The target is a predicted bacterial RNA-binding protein containing a PUA-like domain.

Target sequence: MAKWLFKSEPNVWSWDMQVAKGDVGEEWNGVRNYLARNNMRAMQIGDQGFFYHSNIGKEIVGIVEVCALSHQDSTTDDPRWDCVDIRAVRPLKRPVTLAEVKGDPRLSEMALVTSMRLSVQPVTEEEWKIVCELGEIDP

Starting antibody Fv, numbered sequentially along each chain: VH: EVKLEESGGGLVQPGGSMKLSCAASGFEFEWRNMDWVRQSPEKGLEWVAEIKGLLQNSATNYAESVKGRFTISRDDSRSVVYLQMNNLKPEDTGIYYCTGIAFDYWGQGTTLTVSS VL: DIVLTQSPASLAVSLGQRATISCRASESLKSRGKNDLNWFQQKAGQPPKFLIYAAKRLRSGVPARFSGSGSGTDFSLIIHPVEEDDTAVYFCQQRLSLITTFGGGTKLEIK

Predicted structure:
Amino acid sequence: MAKWLFKSEPNVWSWDMQVAKGDVGEEWNGVRNYLARNNMRAMQIGDQGFFYHSNIGKEIVGIVEVCALSHQDSTTDDPRWDCVDIRAVRPLKRPVTLAEVKGDPRLSEMALVTSMRLSVQPVTEEEWKIVCELGEIDP
Amino acid sequence: EVKLEESGGGLVQPGGSMKLSCAASGFEFEWRNMDWVRQSPEKGLEWVAEIKGLLQNSATNYAESVKGRFTISRDDSRSVVYLQMNNLKPEDTGIYYCTGIAFDYWGQGTTLTVSS
Amino acid sequence: DIVLTQSPASLAVSLGQRATISCRASESLKSRGKNDLNWFQQKAGQPPKFLIYAAKRLRSGVPARFSGSGSGTDFSLIIHPVEEDDTAVYFCQQRLSLITTFGGGTKLEIK
Repeated sequence: MAKWLFKSEPNVWSWDMQVAKGDVGEEWNGVRNYLARNNMRAMQIGDQGFFYHSNIGKEIVGIVEVCALSHQDSTTDDPRWDCVDIRAVRPLKRPVTLAEVKGDPRLSEMALVTSMRLSVQPVTEEEWKIVCELGEIDP
Repeated sequence: EVKLEESGGGLVQPGGSMKLSCAASGFEFEWRNMDWVRQSPEKGLEWVAEIKGLLQNSATNYAESVKGRFTISRDDSRSVVYLQMNNLKPEDTGIYYCTGIAFDYWGQGTTLTVSS
Repeated sequence: DIVLTQSPASLAVSLGQRATISCRASESLKSRGKNDLNWFQQKAGQPPKFLIYAAKRLRSGVPARFSGSGSGTDFSLIIHPVEEDDTAVYFCQQRLSLITTFGGGTKLEIK
């Protein structure tokens, strides 16, 4: 299963708001970047991802999973834009900050470091394991 | 690999009680919602109860037909979900499945027979 | 509770033909642009297997000859072409409310 990272501003859509949607999950809508959209098109049901609070917080706080494959973004009629649904799986035991990611040489090529404007990003299996280690959870 | 194994079924008289167990492995059990679903020839598949993981404070939901008689619970340290069934009726007869991770994984079922 | 009514109760279809199984909900299953209607397959002696979610989206590993359609209250599971391995009982399911419900099931036989 592939691994991902989803960025959200907590003032707009926080981890707590995602948790409140339960197993039904929520559409990851509003994405208007072609690369992020293409990443969502590559996802499969059950793929997991980190939930990252951007802007304020700047930290990975939890794990989500894809619960609906890519489909039309409900916030637009434009057929160029689609999205997946995700649902919350569990929190990290300890949030992992952007500073910690940048400071770990094992994560120097992680898209969170190298592609900071990309809101939906791939994560390698090795990067996934290291971030889980820092977050004090099992990969 | 995800694995769910039910146990505790058997024969019981009307008005009796029985407790089912489901041992889970291969995933982080405490964060995942778990369900019991039963099956009989007369009613087909019938959802019985849900217990949420820790994200929703282990909240429970029950089918109306079992509310007040059945109690779902979980022991996260042992990765087990339970179904305590009281005041059993003949219509409770069936195969009881443990299922989880949004119905992606099912056990093989355990049979409950409520008969004189 | 949301009642799901399946029809027919049983169906016999020739090998290679089309099987259509209907599920009607007592209230709309549409929420936030998607339909919360799922389909399960159960072969004799086995637990149910998750086939289709969100009315029309196939689970991983489900053959393309399975498809789902419908919106709101009226849904269909379509199997075309029908193969011998498709002998099973098929159930629709909804999870829109806190109370999960299943349809009564449709038995498919290959004649």

Nothing here is measured; every structure and every effect on binding is a prediction.

## Step 1: light Y53L

The light Y53L variant shows much poorer predicted binding than the starting design, which remains the reference. This framework tyrosine rests against target A68 and hydrogen-bonds to the backbone of L69. With leucine, the complex cannot be modelled reliably, suggesting that the ring, its hydroxyl or both help seat the antibody.

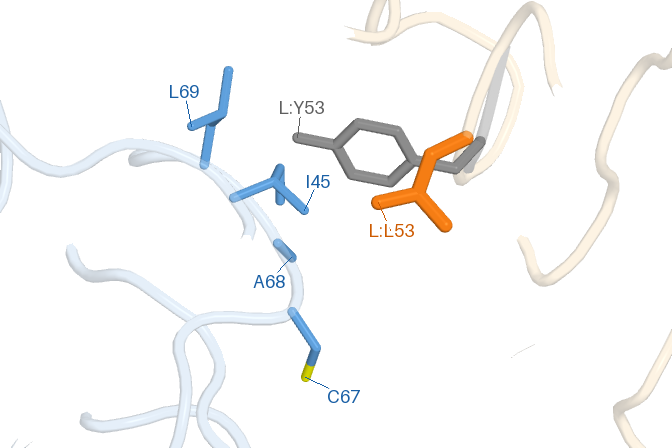
Light Y53L near target A68 and L69, with the old side chain gray, the new one orange and target residues blue. Throughout, dashed lines are the polar contacts of just the one model drawn; the description keeps to bonds found in a majority of the models.

## Step 2: heavy R32L

With heavy R32L installed, the antibody is expected to be a far inferior binder. In CDR-H1, the arginine pairs with target E65 and lies against V89, despite the nearby positive charge of R87. Leucine yields no dependable pose, so a purely hydrophobic side chain probably cannot serve this partly acidic spot.

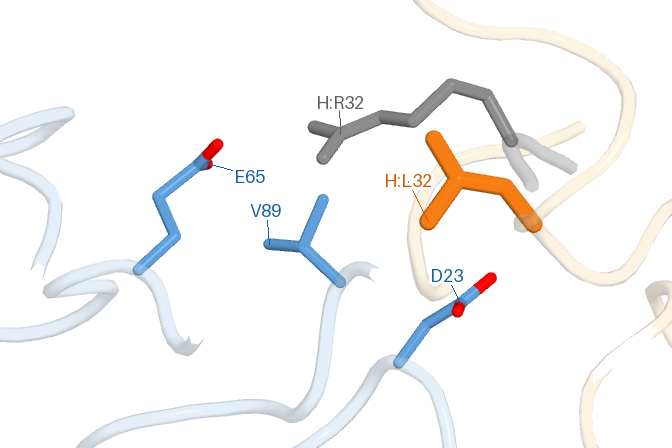
Heavy R32L with target D23, E65 and V89.

## Step 3: heavy I101F

In silico, heavy I101F should raise affinity, and it joins the reference. The CDR-H3 isoleucine only grazes target E65, whereas phenylalanine packs against R87, and aromatic rings generally suit arginine's flat, charged end.

CDR-H1 adjusts too, which may contribute. Heavy R32 trades target E65 for D23, escapes R87 and hydrogen-bonds to the A88 backbone. Heavy W31 gains contact with target V89, while heavy N33 loses a hydrogen bond to D23.

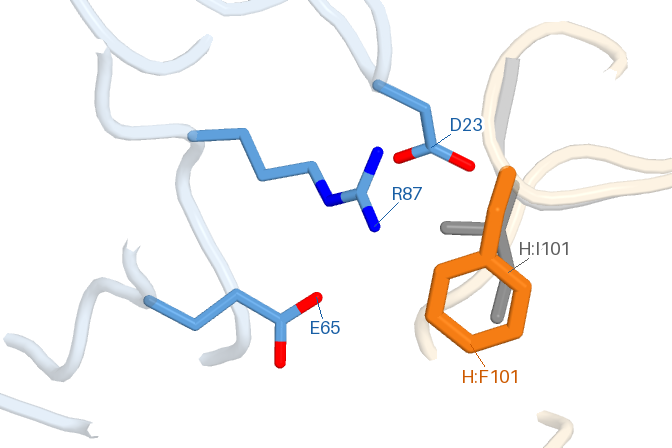
Heavy I101F with target D23, E65 and R87.

## Step 4: light R57Q

The light R57Q variant shows poorer predicted binding and is dropped. This CDR-L2 arginine forms a salt bridge with target E27 and hydrogen-bonds to H71 and the Q72 backbone. Glutamine keeps only the packing against H71, apparently offering nothing to offset the losses. Light K34 also loses its pairing with target E26.

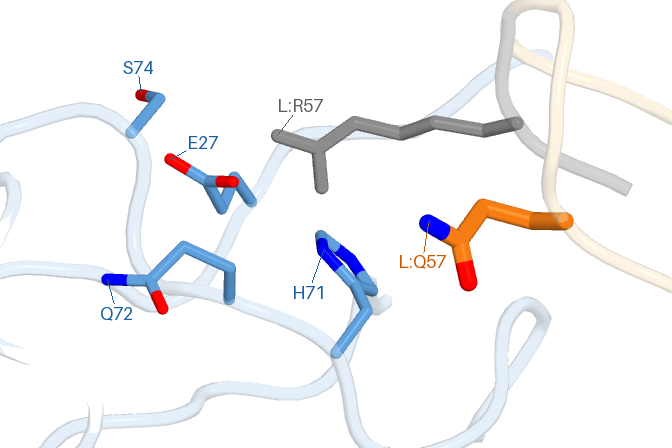
Light R57Q with target E27, H71 and Q72.

## Step 5: light R59S

With light R59S installed, the model expects an inferior binder, so arginine stays. It reaches from CDR-L2 to the backbone of target C67, while serine makes no lasting contact. That hydrogen bond seems worth more than any relief from repulsion by target R87.

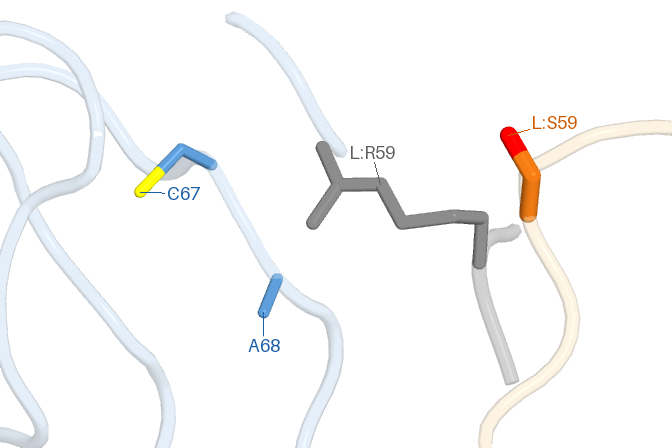
Light R59S beside target C67 and A68.

## Step 6: light S60R

In silico, light S60R should sharply lower affinity, and it is discarded. The CDR-L2 serine sits against target I45, but the arginine variant has no trustworthy pose. A long, charged side chain is probably hard to fit beside this hydrophobic residue.

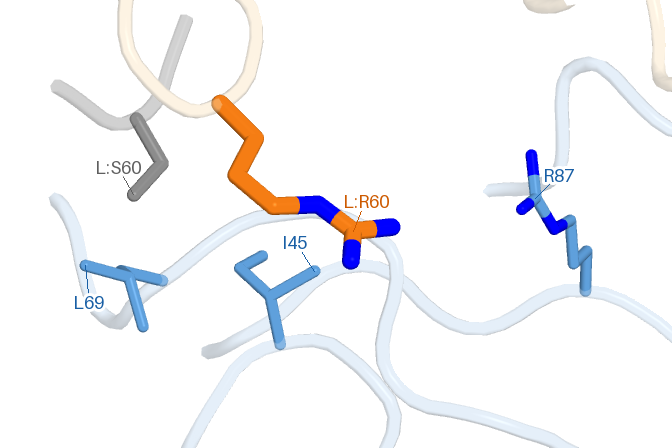
Light S60R with target I45, L69 and R87.

## Step 7: heavy L55V

The heavy L55V variant shows much poorer computed binding, so leucine stays. From CDR-H2, leucine covers target V19, A88, R90 and P91, while the shorter valine reaches only V19. The likely cost is an underfilled, largely nonpolar patch. Heavy R32 also moves back toward target E65 and R87.

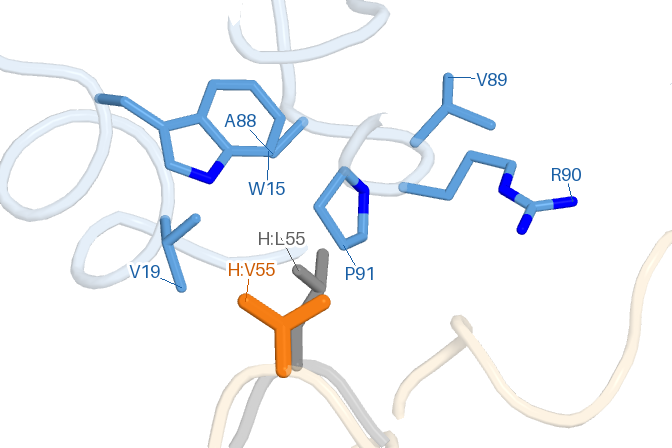
Heavy L55V with target V19, A88, R90 and P91.

## Step 8: heavy A102V

With heavy A102V installed, the prediction is a far inferior binder, and the reference stands. This CDR-H3 alanine nestles against target D23 and V24, yet the larger valine holds neither. Heavy D104 also loses its salt bridge to target R87, and light R57 and R59 lose hydrogen bonds to the target backbone. Such scattered losses suggest that the extra bulk shifts the whole interface.

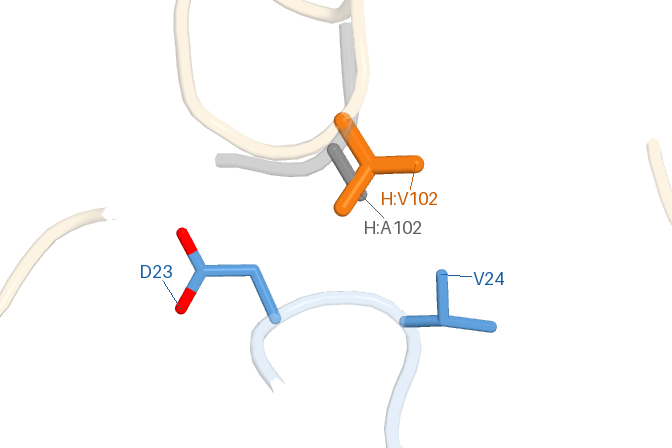
Heavy A102V beside target D23 and V24.

## Step 9: heavy L55M

In silico, heavy L55M should raise affinity, and it is carried forward. Methionine keeps leucine's contacts with target V19, A88, R90 and P91 and adds V89. Taken with the valine result, this suggests the patch rewards a long, flexible hydrophobic side chain.

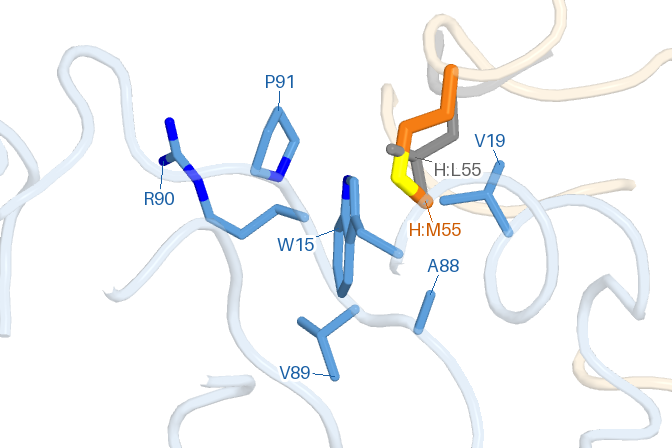
Heavy L55M with target V19, A88, V89, R90 and P91.

## Step 10: light G33Y

The light G33Y variant shows better predicted binding and becomes the reference. Glycine at this CDR-L1 position has no stable contact, whereas tyrosine lies against target E27, S74 and T75 and hydrogen-bonds to N29. A ring with a polar tip plausibly suits these polar loops.

Elsewhere, heavy M55 reaches target W15, light R57 hydrogen-bonds to S74, and light R32 moves clear of the like-charged K21.

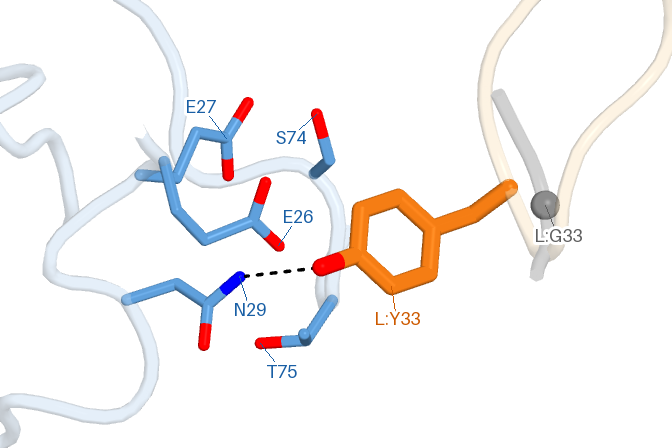
Light G33Y with target E27, N29, S74 and T75.

## Step 11: light R57L

With light R57L installed, the antibody is expected to be a roughly equivalent binder, so the reference keeps arginine. Leucine gives up the salt bridge to target E27 and the hydrogen bonds to H71, Q72 and S74, retaining only the packing on H71.

Glutamine keeps that same contact in step 4 yet fares worse, so the contacts alone don't explain the difference. Leucine may be a better nonpolar partner for the histidine ring, although the reference has also changed.

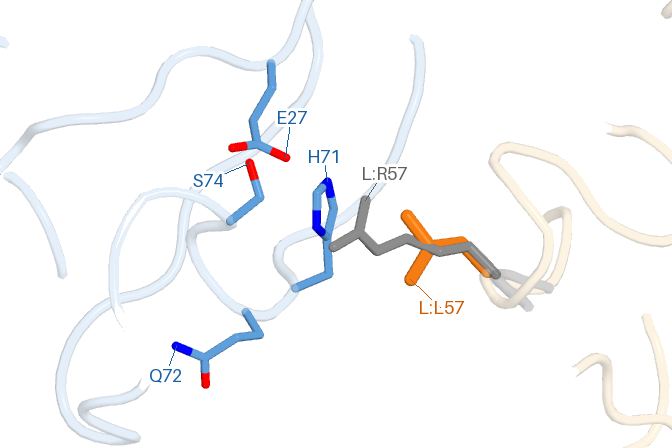
Light R57L with target E27, H71, Q72 and S74.

## Step 12: light N35D

In silico, light N35D should leave affinity about the same, and it is not kept. Neither residue at this CDR-L1 position engages the target steadily. Light Y33 loses its hydrogen bond to target N29, at little apparent cost.

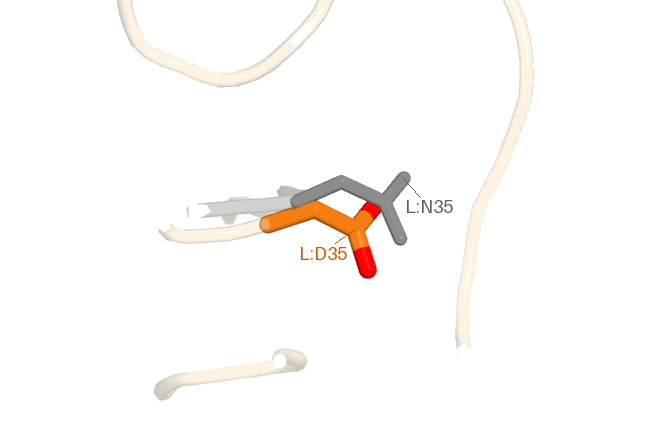
Light N35D, with no target residue close enough to draw.

## Step 13: light S60T

The light S60T variant shows essentially unchanged predicted binding, so serine stays. Serine now just brushes target I45 and L69, and threonine brushes only I45. The site seems to tolerate an extra methyl group, though not arginine's bulk and charge.

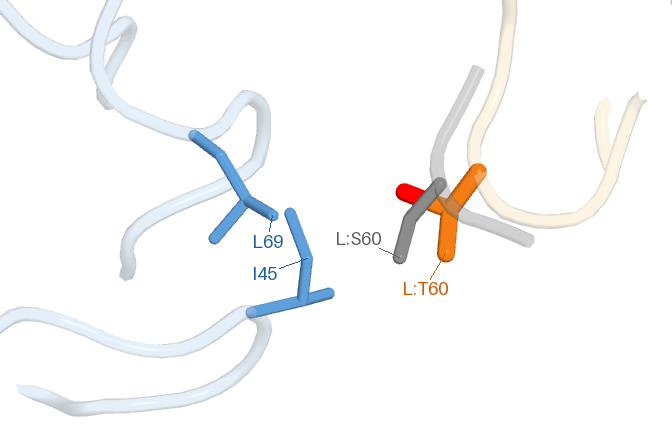
Light S60T beside target I45 and L69.

## Step 14: heavy E30I + heavy N33Q + light R57L

With heavy E30I + heavy N33Q + light R57L installed, the model expects a superior binder, and all three edits enter the reference. In CDR-H1, neither residue at heavy position 30 has a steady contact. Heavy Q33 keeps the backbone hydrogen bond to target D23 but loses asparagine's packing there. Light L57 again retains only its contact with target H71.

Elsewhere, heavy Q56 hydrogen-bonds to the target V19 backbone, and light S60 settles against I45. Light R57L is about neutral alone and neither heavy edit is tested separately, so no single edit can take the credit.

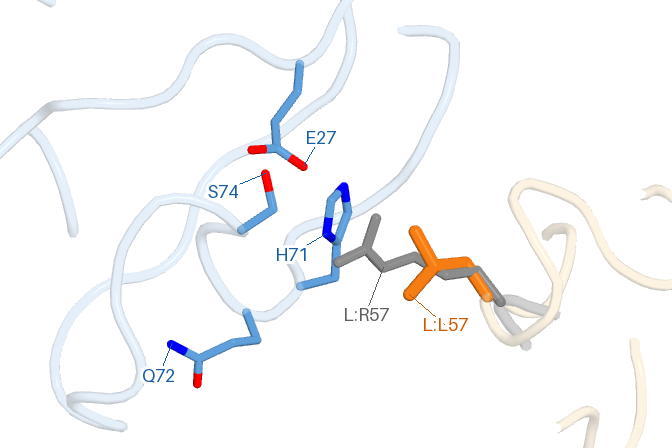
Light R57L with target E27, H71, Q72 and S74.

## Step 15: light L57A

In silico, light L57A should lower affinity, so leucine stays. Alanine loses the contact with target H71, supporting the idea that leucine's packing matters. Heavy R32 also loses its packing on target D23 and its hydrogen bonds to the A88 and V89 backbone, turning toward E65 and R87.

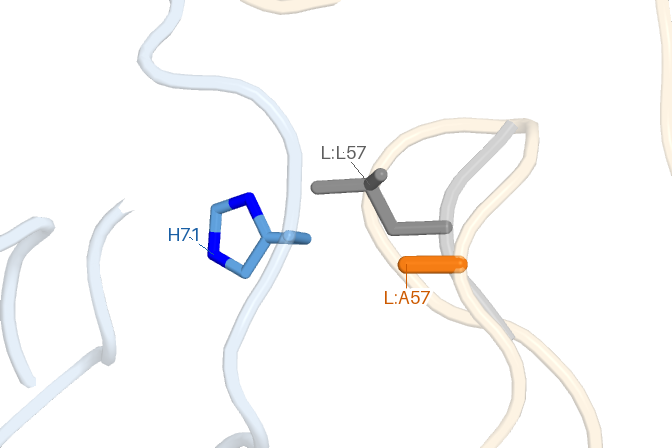
Light L57A beside target H71.

## Step 16: heavy F101V + A102S + D104Y

The heavy F101V + A102S + D104Y variant shows much poorer predicted binding and is set aside. In CDR-H3, valine only skims target D23 and R87, where phenylalanine packs against R87. Serine swaps alanine's packing on target D23 and V24 for a hydrogen bond to D23, and tyrosine forfeits aspartate's salt bridge to R87. Heavy R32 also loses its hold on target V89.

The weakened grip on target R87 is a plausible cause, but the edits' effects cannot be separated.

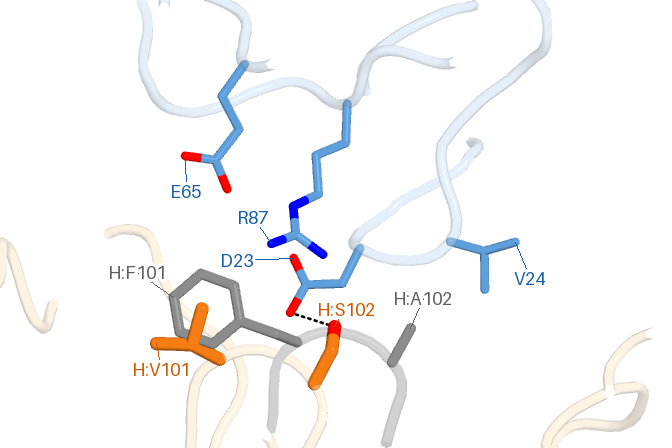
Heavy F101V + A102S with target D23, V24, E65 and R87.

## Putting it together

The best design is the step 14 reference, carrying heavy E30I + N33Q + L55M + I101F and light G33Y + R57L. It has a confidently modelled interface and is predicted to bind far better than the start.

Its sequence: VH: EVKLEESGGGLVQPGGSMKLSCAASGFEFIWRQMDWVRQSPEKGLEWVAEIKGLMQNSATNYAESVKGRFTISRDDSRSVVYLQMNNLKPEDTGIYYCTGFAFDYWGQGTTLTVSS VL: DIVLTQSPASLAVSLGQRATISCRASESLKSRYKNDLNWFQQKAGQPPKFLIYAAKLLRSGVPARFSGSGSGTDFSLIIHPVEEDDTAVYFCQQRLSLITTFGGGTKLEIK

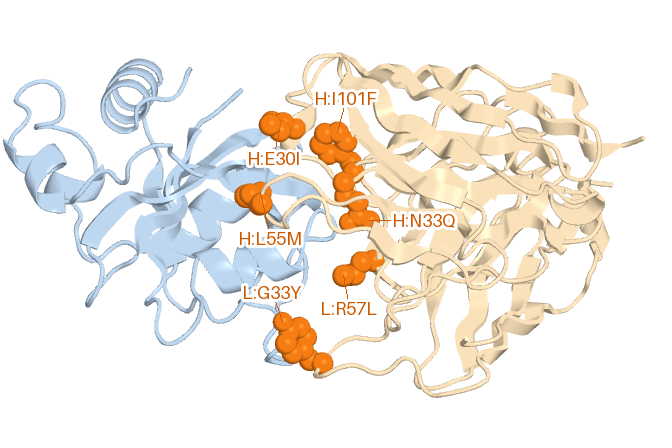
The whole final complex, with the target pale blue, the binder pale orange and side chains that differ from the start as orange spheres.

The predictions favor a heavy chain that covers the target's R87 to P91 strand and nearby V19 and D23. That means a long hydrophobic side chain at heavy 55, an aromatic ring at heavy 101 against target R87, and a small residue at heavy 102. Heavy R32 supplies a positive charge for target D23 and hydrogen bonds to the strand's backbone. Heavy E28 and W31 at target R90 and heavy D104 at target R87 complete this face, though none is tested alone.

On the light chain, they favor tyrosine at 33 for the target loops around E26 and S74, and at 53 for A68, H71 and D85. Light 57 does best with leucine or arginine against target H71, light 59 with arginine reaching the C67 backbone, and light 60 with serine or threonine beside I45.

The choices the predictions disfavor are leucine at heavy 32 or light 53, shortened side chains at heavy 55 or light 59, glutamine or alanine at light 57, and bulk at heavy 102 or light 60.